The target is urease subunit gamma from Nitrososphaerota, possibly a single domain of it.

Target sequence: MIDIQIIIKGEKAQNSFSQKYYYPHESDEEIFFNSVQLVIARIEKKLKINLNEVLTIFLDFLVREHRKKRDIDEIKENLSKLLTHDQVLIGVPELVKKIEFSGRIDLNPKFTIVLNEPILIPEYIIKA

Starting nanobody (VHH), numbered sequentially along the chain: EVQLVESGGGLVQAGGSLRLSCVASGIDFTYGRLAWYRQPPGNERDWVATILLSGTDYADSVKGRFTVSRDNAKNTLYLQMNSLEPEDTATYYCWDILDKIWGQGTLVTVSS

The two are predicted to dock like this:
């Protein structure tokens, strides 16, 4: 079960919006995971991705790591290192200045994760 | 249990080639942020190469000679090392950036 609300704030205040991801059953989740595979295939072909595809990747990572019982602070840290400016369409980093994920996965307690400027400049990721 | 196991090291003459493998288990390779490091005898670990969703990057000392690749179906990271030089002598480690796990290392010795 996935029950997550995403709130996105851009550089301009009018570019804020929210989107709900609700997949109560495995058959519902399967539709989401099929879309994830399409986005991953685009990234592997070096194609740039749009805002919705960015959200798809972030949510999939969050769900997988949370189901592995990884600590929420660790998930937050790794989410902010997942994608770089070179992977996204022009303007996407300005649309995604802040992301808030809130809700629950499976029968686990509700949580909130807030990311500030989660799309990295490439130089930061090569020096782990 | 999360593990990285390197293999393919050995003794090779200068100018030769080796291919190292890093087999990952218990790791979600879909989002793998993986790197090769090396530790020359008596020195600290040095970054060699990184493979990401966005592509690959290399240390200046190995550009054009080393190539990193991955096979997601086999959960395996490769390092193809060509035109080896004695200064490439080191223990080579793979590193999972997301899980913060080192492999055990594989020794590469390049003789002149």

Every structure and outcome here is computed, and no binding has been measured.

The first trial is L53Y, in the binder's CDR2, where Leu53 rests against target Ile43. The substitution is predicted to be harmful. The complex can no longer be placed with confidence, so no contacts explain the result, though tyrosine may be an awkward fit here. The starting design remains the current lead.

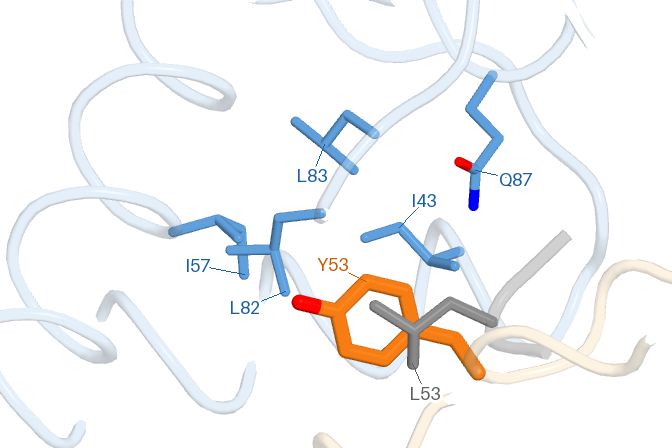
L53Y near target Ile43, Ile57 and Gln87, with the old side chain gray, the new one orange and target residues blue. Here and below, any dashes link polar atoms that lie close in one sampled model; the text follows the consensus of the predictions, so the two can differ.

Next comes D57Y/L98F. Binder Asp57, in CDR2, has no consistent partner, while Leu98, in CDR3, lies against target Asn78. The pair is predicted to be very helpful and becomes the current lead. Tyr57 hydrogen-bonds to target Asp86 and packs against Pro122 and Ile126. Phe98 contacts target Phe61 and Asn78, with backbone hydrogen bonds to Arg70 and Asn78. Binder Trp47 and Thr50 also engage target Ile126, although binder Asn72 loses its bond to target Glu44. The rings probably bury more nonpolar surface, but their separate shares are unknown.

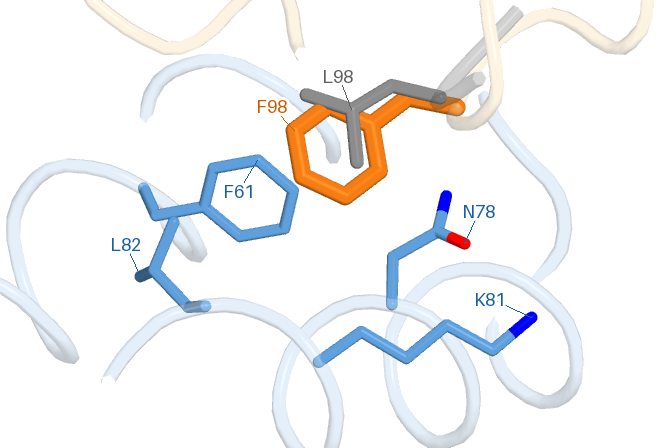
L98F beside target Phe61, Asn78, Lys81 and Leu82.

I97T alters a CDR3 residue that sits against the target's terminal Ala128. It is predicted to be harmless, with no gain, and is not kept. Thr97 only grazes Ala128. Binder Arg33 gains a hydrogen bond to the backbone of target Ile125, while binder Leu52 loses contact with that residue. The isoleucine's packing seems to contribute little.

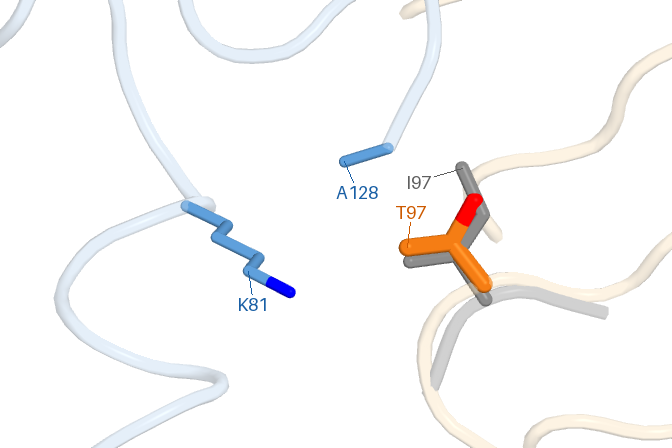
I97T with target Lys81 and Ala128.

K100R exchanges one positive side chain for another in CDR3, where Lys100 forms a salt bridge with target Glu77. This too is predicted to be harmless, and lysine stays. Arg100 retains the bridge and hydrogen-bonds to target Asn78, but comes close to the target's positive Arg70 and Lys81. Binder Arg33 and Ile97 let go of target Lys81 and Ala128, respectively. Gains and losses plausibly cancel.

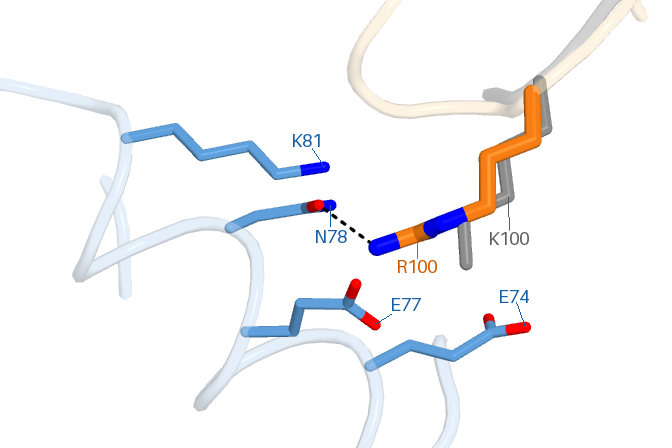
K100R among target Glu74, Glu77, Asn78 and Lys81.

In T50L/K100H, the binder gives up CDR2's Thr50, which packs against target Ile126 and hydrogen-bonds to its backbone, along with the Lys100 that pairs with target Glu77. The combination is predicted to be harmful. Leu50 touches target Ile125 and Ile126 but has no hydroxyl to make the bond, and the mostly uncharged His100 only brushes Glu77 and Lys81. Binder Arg33 leaves target Lys81 and lies near the like charges of Lys68 and Arg70. Either missing polar interaction could be responsible.

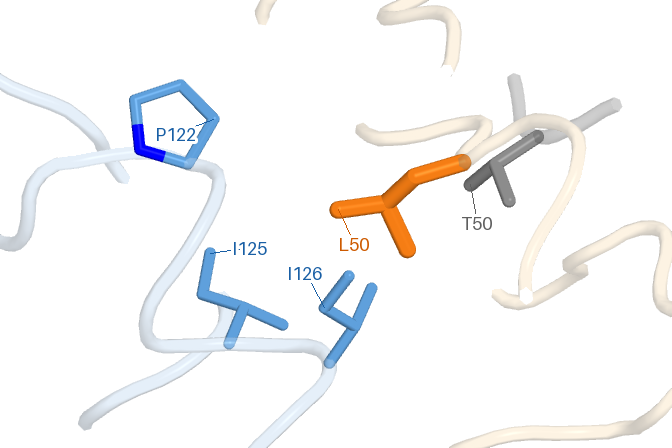
T50L next to target Pro122, Ile125 and Ile126.

Y57L/F98N replaces binder Tyr57, which meets target Asp86, Pro122 and Ile126, and Phe98, which lies against target Phe61 and Asn78. The prediction is strongly harmful, and the current lead stands. No reliable binding arrangement emerges, so there are no new contacts to inspect. The result fits the idea that at least one of these rings anchors the complex.

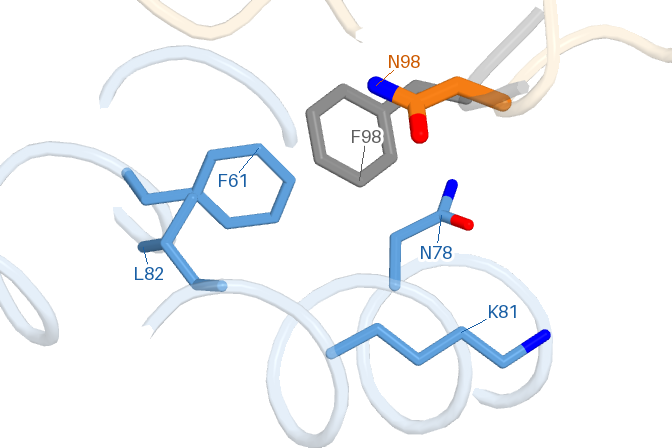
F98N facing target Phe61, Asn78, Lys81 and Leu82.

L53G removes the binder side chain that contacts target Ile43. The substitution is predicted to be harmful. Gly53 finds no lasting partner, and binder Arg33 and Thr50 lose their hydrogen bonds to the backbone of target Lys81 and Ile126. New contacts from binder Tyr57 to target Thr84 and Ile125 do not compensate. A side chain at 53 probably helps seat CDR2 against the helix carrying Ile43.

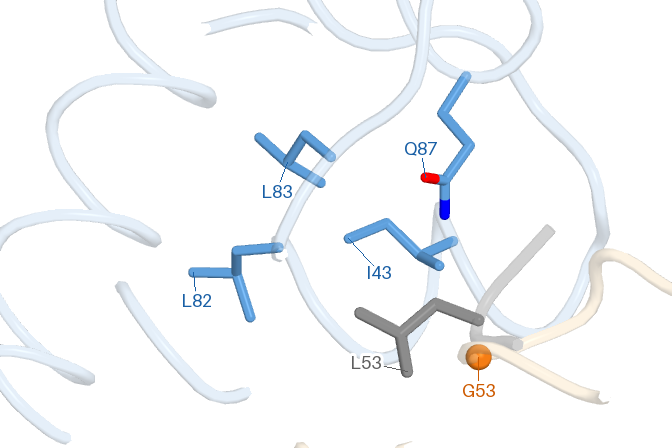
L53G with target Ile43, Leu82, Leu83 and Gln87.

L53M/W95E changes that same binder leucine on target Ile43, together with Trp95 in CDR3, which only skims target Ala128. Together they are predicted to be harmful. Met53 still reaches Ile43, while Glu95 has no regular target contact. Binder Arg33 separates from target Lys81, and binder Trp47 from target Lys127. Since methionine preserves the local packing, putting a charge in place of Trp95 is a plausible cause, though this trial cannot isolate it.

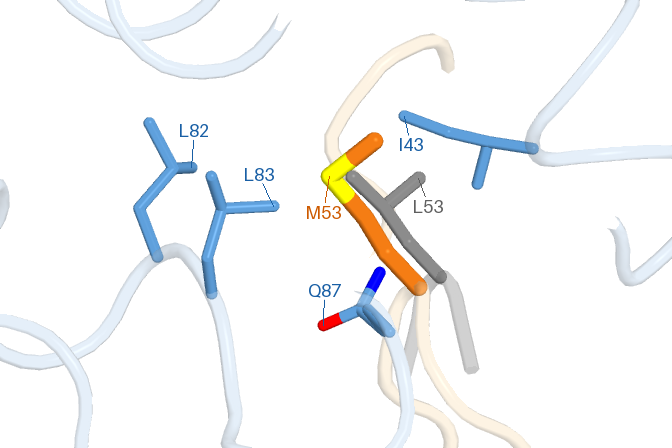
L53M against target Ile43, near Leu82, Leu83 and Gln87.

Y31H/L53I pairs a CDR1 substitution with another at the binder's contact with target Ile43. Binder Tyr31 nestles among target Ile57, Asp60, Phe61, Arg64 and Leu82, and hydrogen-bonds to Asp60. This trial is predicted to be very harmful. His31 keeps its hold on Asp60 but none of the other packing. Ile53 touches target Ile57 instead of Ile43, and binder Ser54 gains a bond to target Gln87. The smaller, more polar ring probably underfills the tyrosine's site, although the branched isoleucine may share the blame.

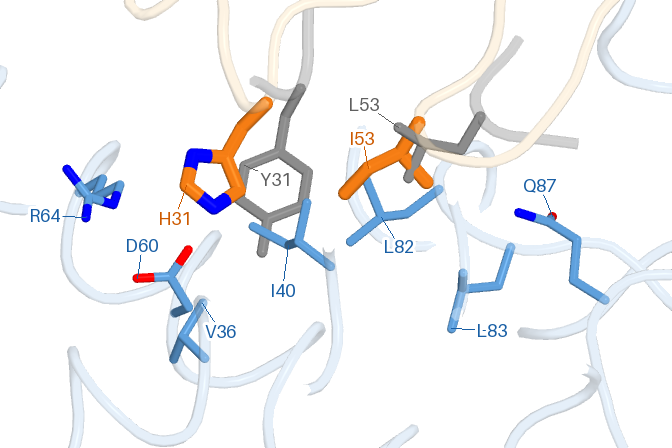
Y31H/L53I with target Ile40, Asp60, Arg64, Leu82 and Gln87.

T50M/F98H replaces binder Thr50, bonded to the backbone of target Ile126, and Phe98, packed against target Phe61 and Asn78. It is predicted to be harmful. His98 stays against both residues and hydrogen-bonds to target Glu65, Arg70 and Asn78, but Met50 trades Ile126 for packing on Ile125. The binder also loses its bonds from Arg33 to target Lys81 and from Ser54 to target Lys46. Histidine's polar contacts may be a poor exchange for a nonpolar ring, or the threonine hydroxyl may again be missed.

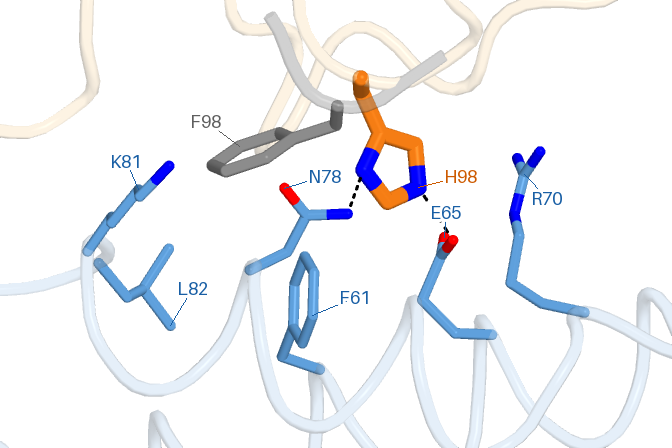
F98H amid target Phe61, Glu65, Arg70 and Asn78.

Both substitutions in Y31L/R33A fall in CDR1. Binder Tyr31 fills the site around target Asp60 and Phe61, and Arg33 lies against target Lys81 and hydrogen-bonds to its backbone. The pair is predicted to be harmful. Leu31 packs against target Ile40, Asp60 and Phe61 but cannot hydrogen-bond through its side chain, and Ala33 makes no consistent contact. Binder Ser54 also loses its bond to target Lys46. Nonpolar replacements seem insufficient at one or both positions.

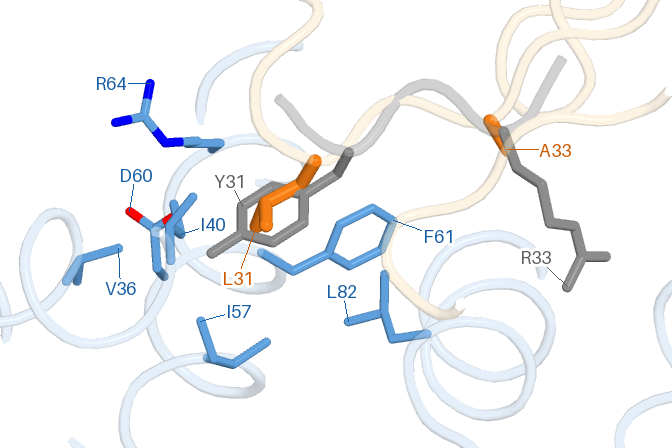
Y31L/R33A with target Ile40, Ile57, Asp60, Phe61 and Arg64.

W95V shrinks the binder tryptophan that lightly touches target Ala128. The predicted effect is harmful. Val95 has no stable contact with the target. Binder Tyr37 now packs against Ala128, while binder Phe98 loses its backbone bond to target Asn78. The direct contact at 95 is too faint to explain much, so the tryptophan may instead support the shape of CDR3.

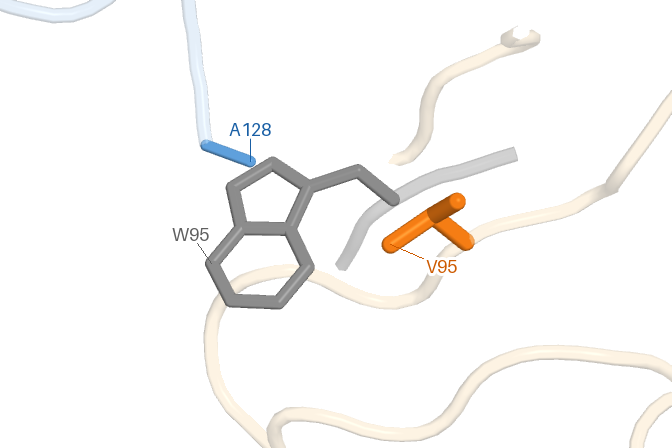
W95V near target Ala128.

R33W/L53V enlarges the binder residue that bonds to target Lys81 and shortens the one resting on target Ile43. This combination is predicted to be harmful. Trp33 packs against target Lys81 and Leu82 without the hydrogen bond. Val53 still touches Ile43, and its backbone bonds to target Gln87. Backbone bonds from binder Ser54 to target Lys46 and from binder Phe98 to target Asn78 disappear, suggesting that the altered shapes disturb how the loops sit.

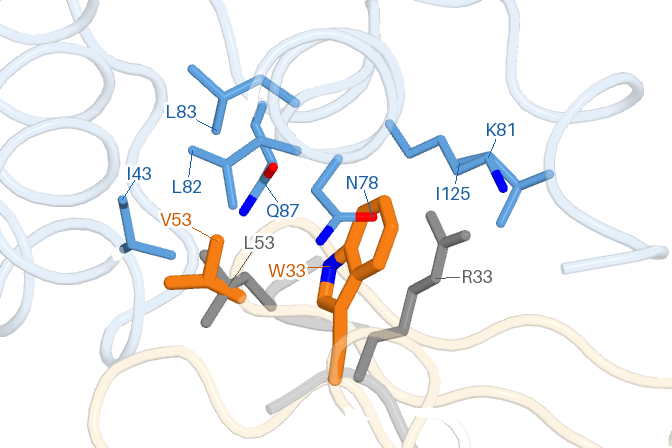
R33W/L53V with target Ile43, Lys81, Leu82 and Gln87.

L53H puts an imidazole ring where binder Leu53 meets target Ile43. It is predicted to be harmless but is no improvement, so leucine is retained. His53 keeps the Ile43 contact. Binder Phe98 gains packing on target Lys81 as binder Arg33 loses it, and the bond from binder Ser54 to target Lys46 drops out. The site apparently accepts some polarity in a side chain of roughly leucine's size.

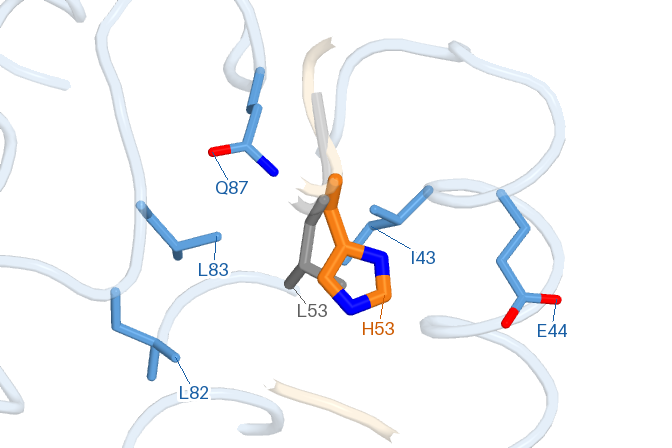
L53H beside target Ile43, Glu44 and Gln87.

L52Y/L53Y substitutes neighboring CDR2 leucines, which contact target Ile125 and Ile43, respectively. The double change is predicted to be harmful. Tyr53 does pack against Ile43 in this design, but Tyr52 leaves Ile125 for target Gln87, which binder Ser54 no longer touches. Adjacent large rings may crowd the loop, and the lost nonpolar contact with Ile125 could add to the cost.

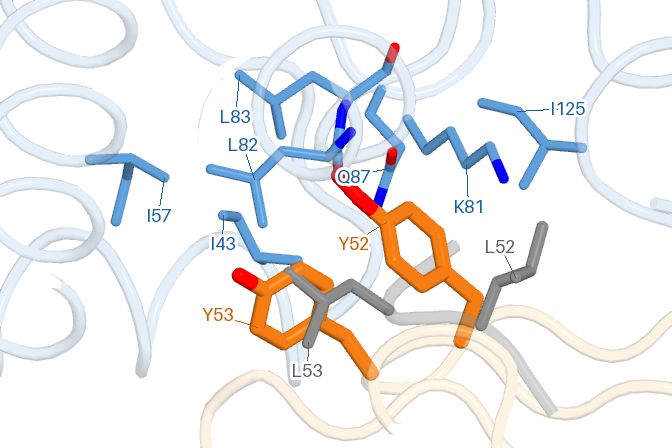
L52Y/L53Y with target Ile43, Gln87 and Ile125.

S54G trims a CDR2 serine that lies against target Gln87 and hydrogen-bonds through its backbone to target Lys46. The substitution is predicted to be helpful, and this design becomes the current lead. Gly54 preserves the Lys46 bond, while binder Leu53 gains packing on target Glu44 and a backbone bond to Gln87. Glycine's small size and backbone freedom probably let the loop settle closer.

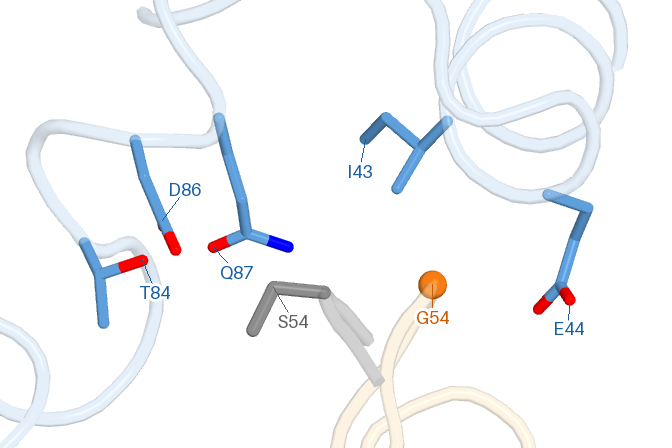
S54G near target Ile43, Glu44, Asp86 and Gln87.

R33N shortens and neutralizes binder Arg33, which in the current lead packs against target Lys81 and Ile125 and hydrogen-bonds to the Lys81 backbone. It is predicted to be helpful and is carried forward. Asn33 keeps the hydrogen bond without the packing, and a salt bridge between binder Arg70 and target Glu44 is lost. The likely advantage is making the same bond without bringing a positive charge up to a lysine.

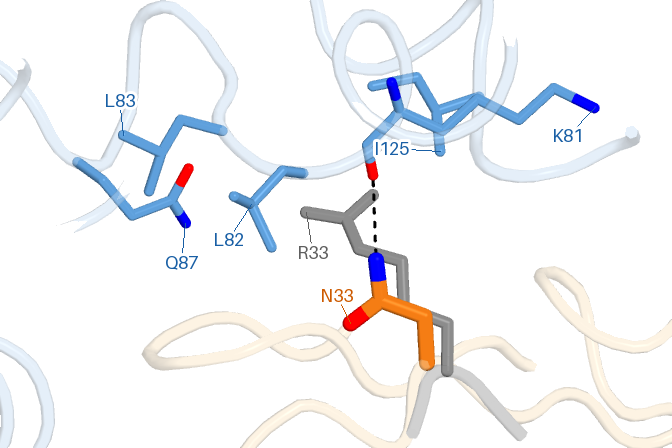
R33N with target Lys81, Leu82 and Ile125.

The best design overall is R33N/S54G/D57Y/L98F. It has a confidently modelled interface and is predicted to bind far better than the starting nanobody.

Final sequence: EVQLVESGGGLVQAGGSLRLSCVASGIDFTYGNLAWYRQPPGNERDWVATILLGGTYYADSVKGRFTVSRDNAKNTLYLQMNSLEPEDTATYYCWDIFDKIWGQGTLVTVSS

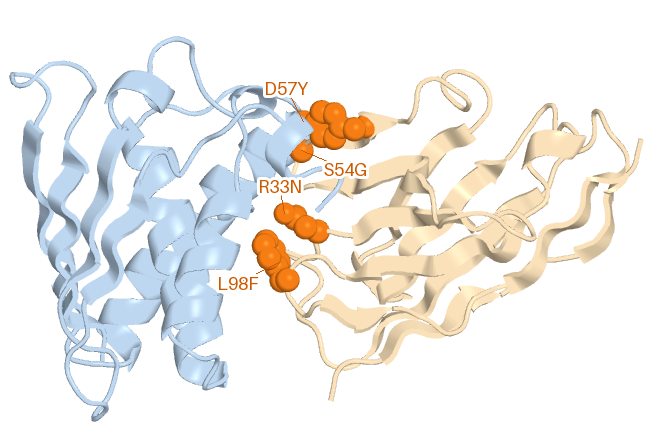
The final complex, with the target pale blue, the binder pale orange and the side chains that differ from the start as orange spheres.

Against this target, the predictions favor a binder with aromatic side chains at separate sites. Tyr31 fills the site formed by target Ile57, Asp60, Phe61, Arg64 and Leu82 while hydrogen-bonding to Asp60. Tyr57 covers target Pro122 and Ile126 and bonds to Asp86 and Gln87, and Phe98 packs against target Phe61, Asn78, Lys81 and Leu82. The substitutions at 57 and 98 bring the largest predicted gain, though only as a pair.

Around these rings, the favored binder has a short, neutral hydrogen-bonding residue at 33 for the target's Lys81 backbone, a medium-sized side chain at 53 for target Ile43, and glycine at 54. Its Trp47, Thr50 and Leu52 hold the target's C-terminal stretch around Ile125 and Ile126. Binder Asp28, Asp99 and Lys100 form salt bridges with target Arg64, Arg70 and Glu77, respectively. Threonine at 97, arginine at 100 and histidine at 53 are each tolerated without benefit.

The predictions argue against glycine or tyrosine at binder position 53 and against shrinking Trp95, despite its faint contact. They also disfavor replacing the aromatic anchors, putting a nonpolar residue at 50 or removing the charge at 100, although that evidence comes only from combined substitutions.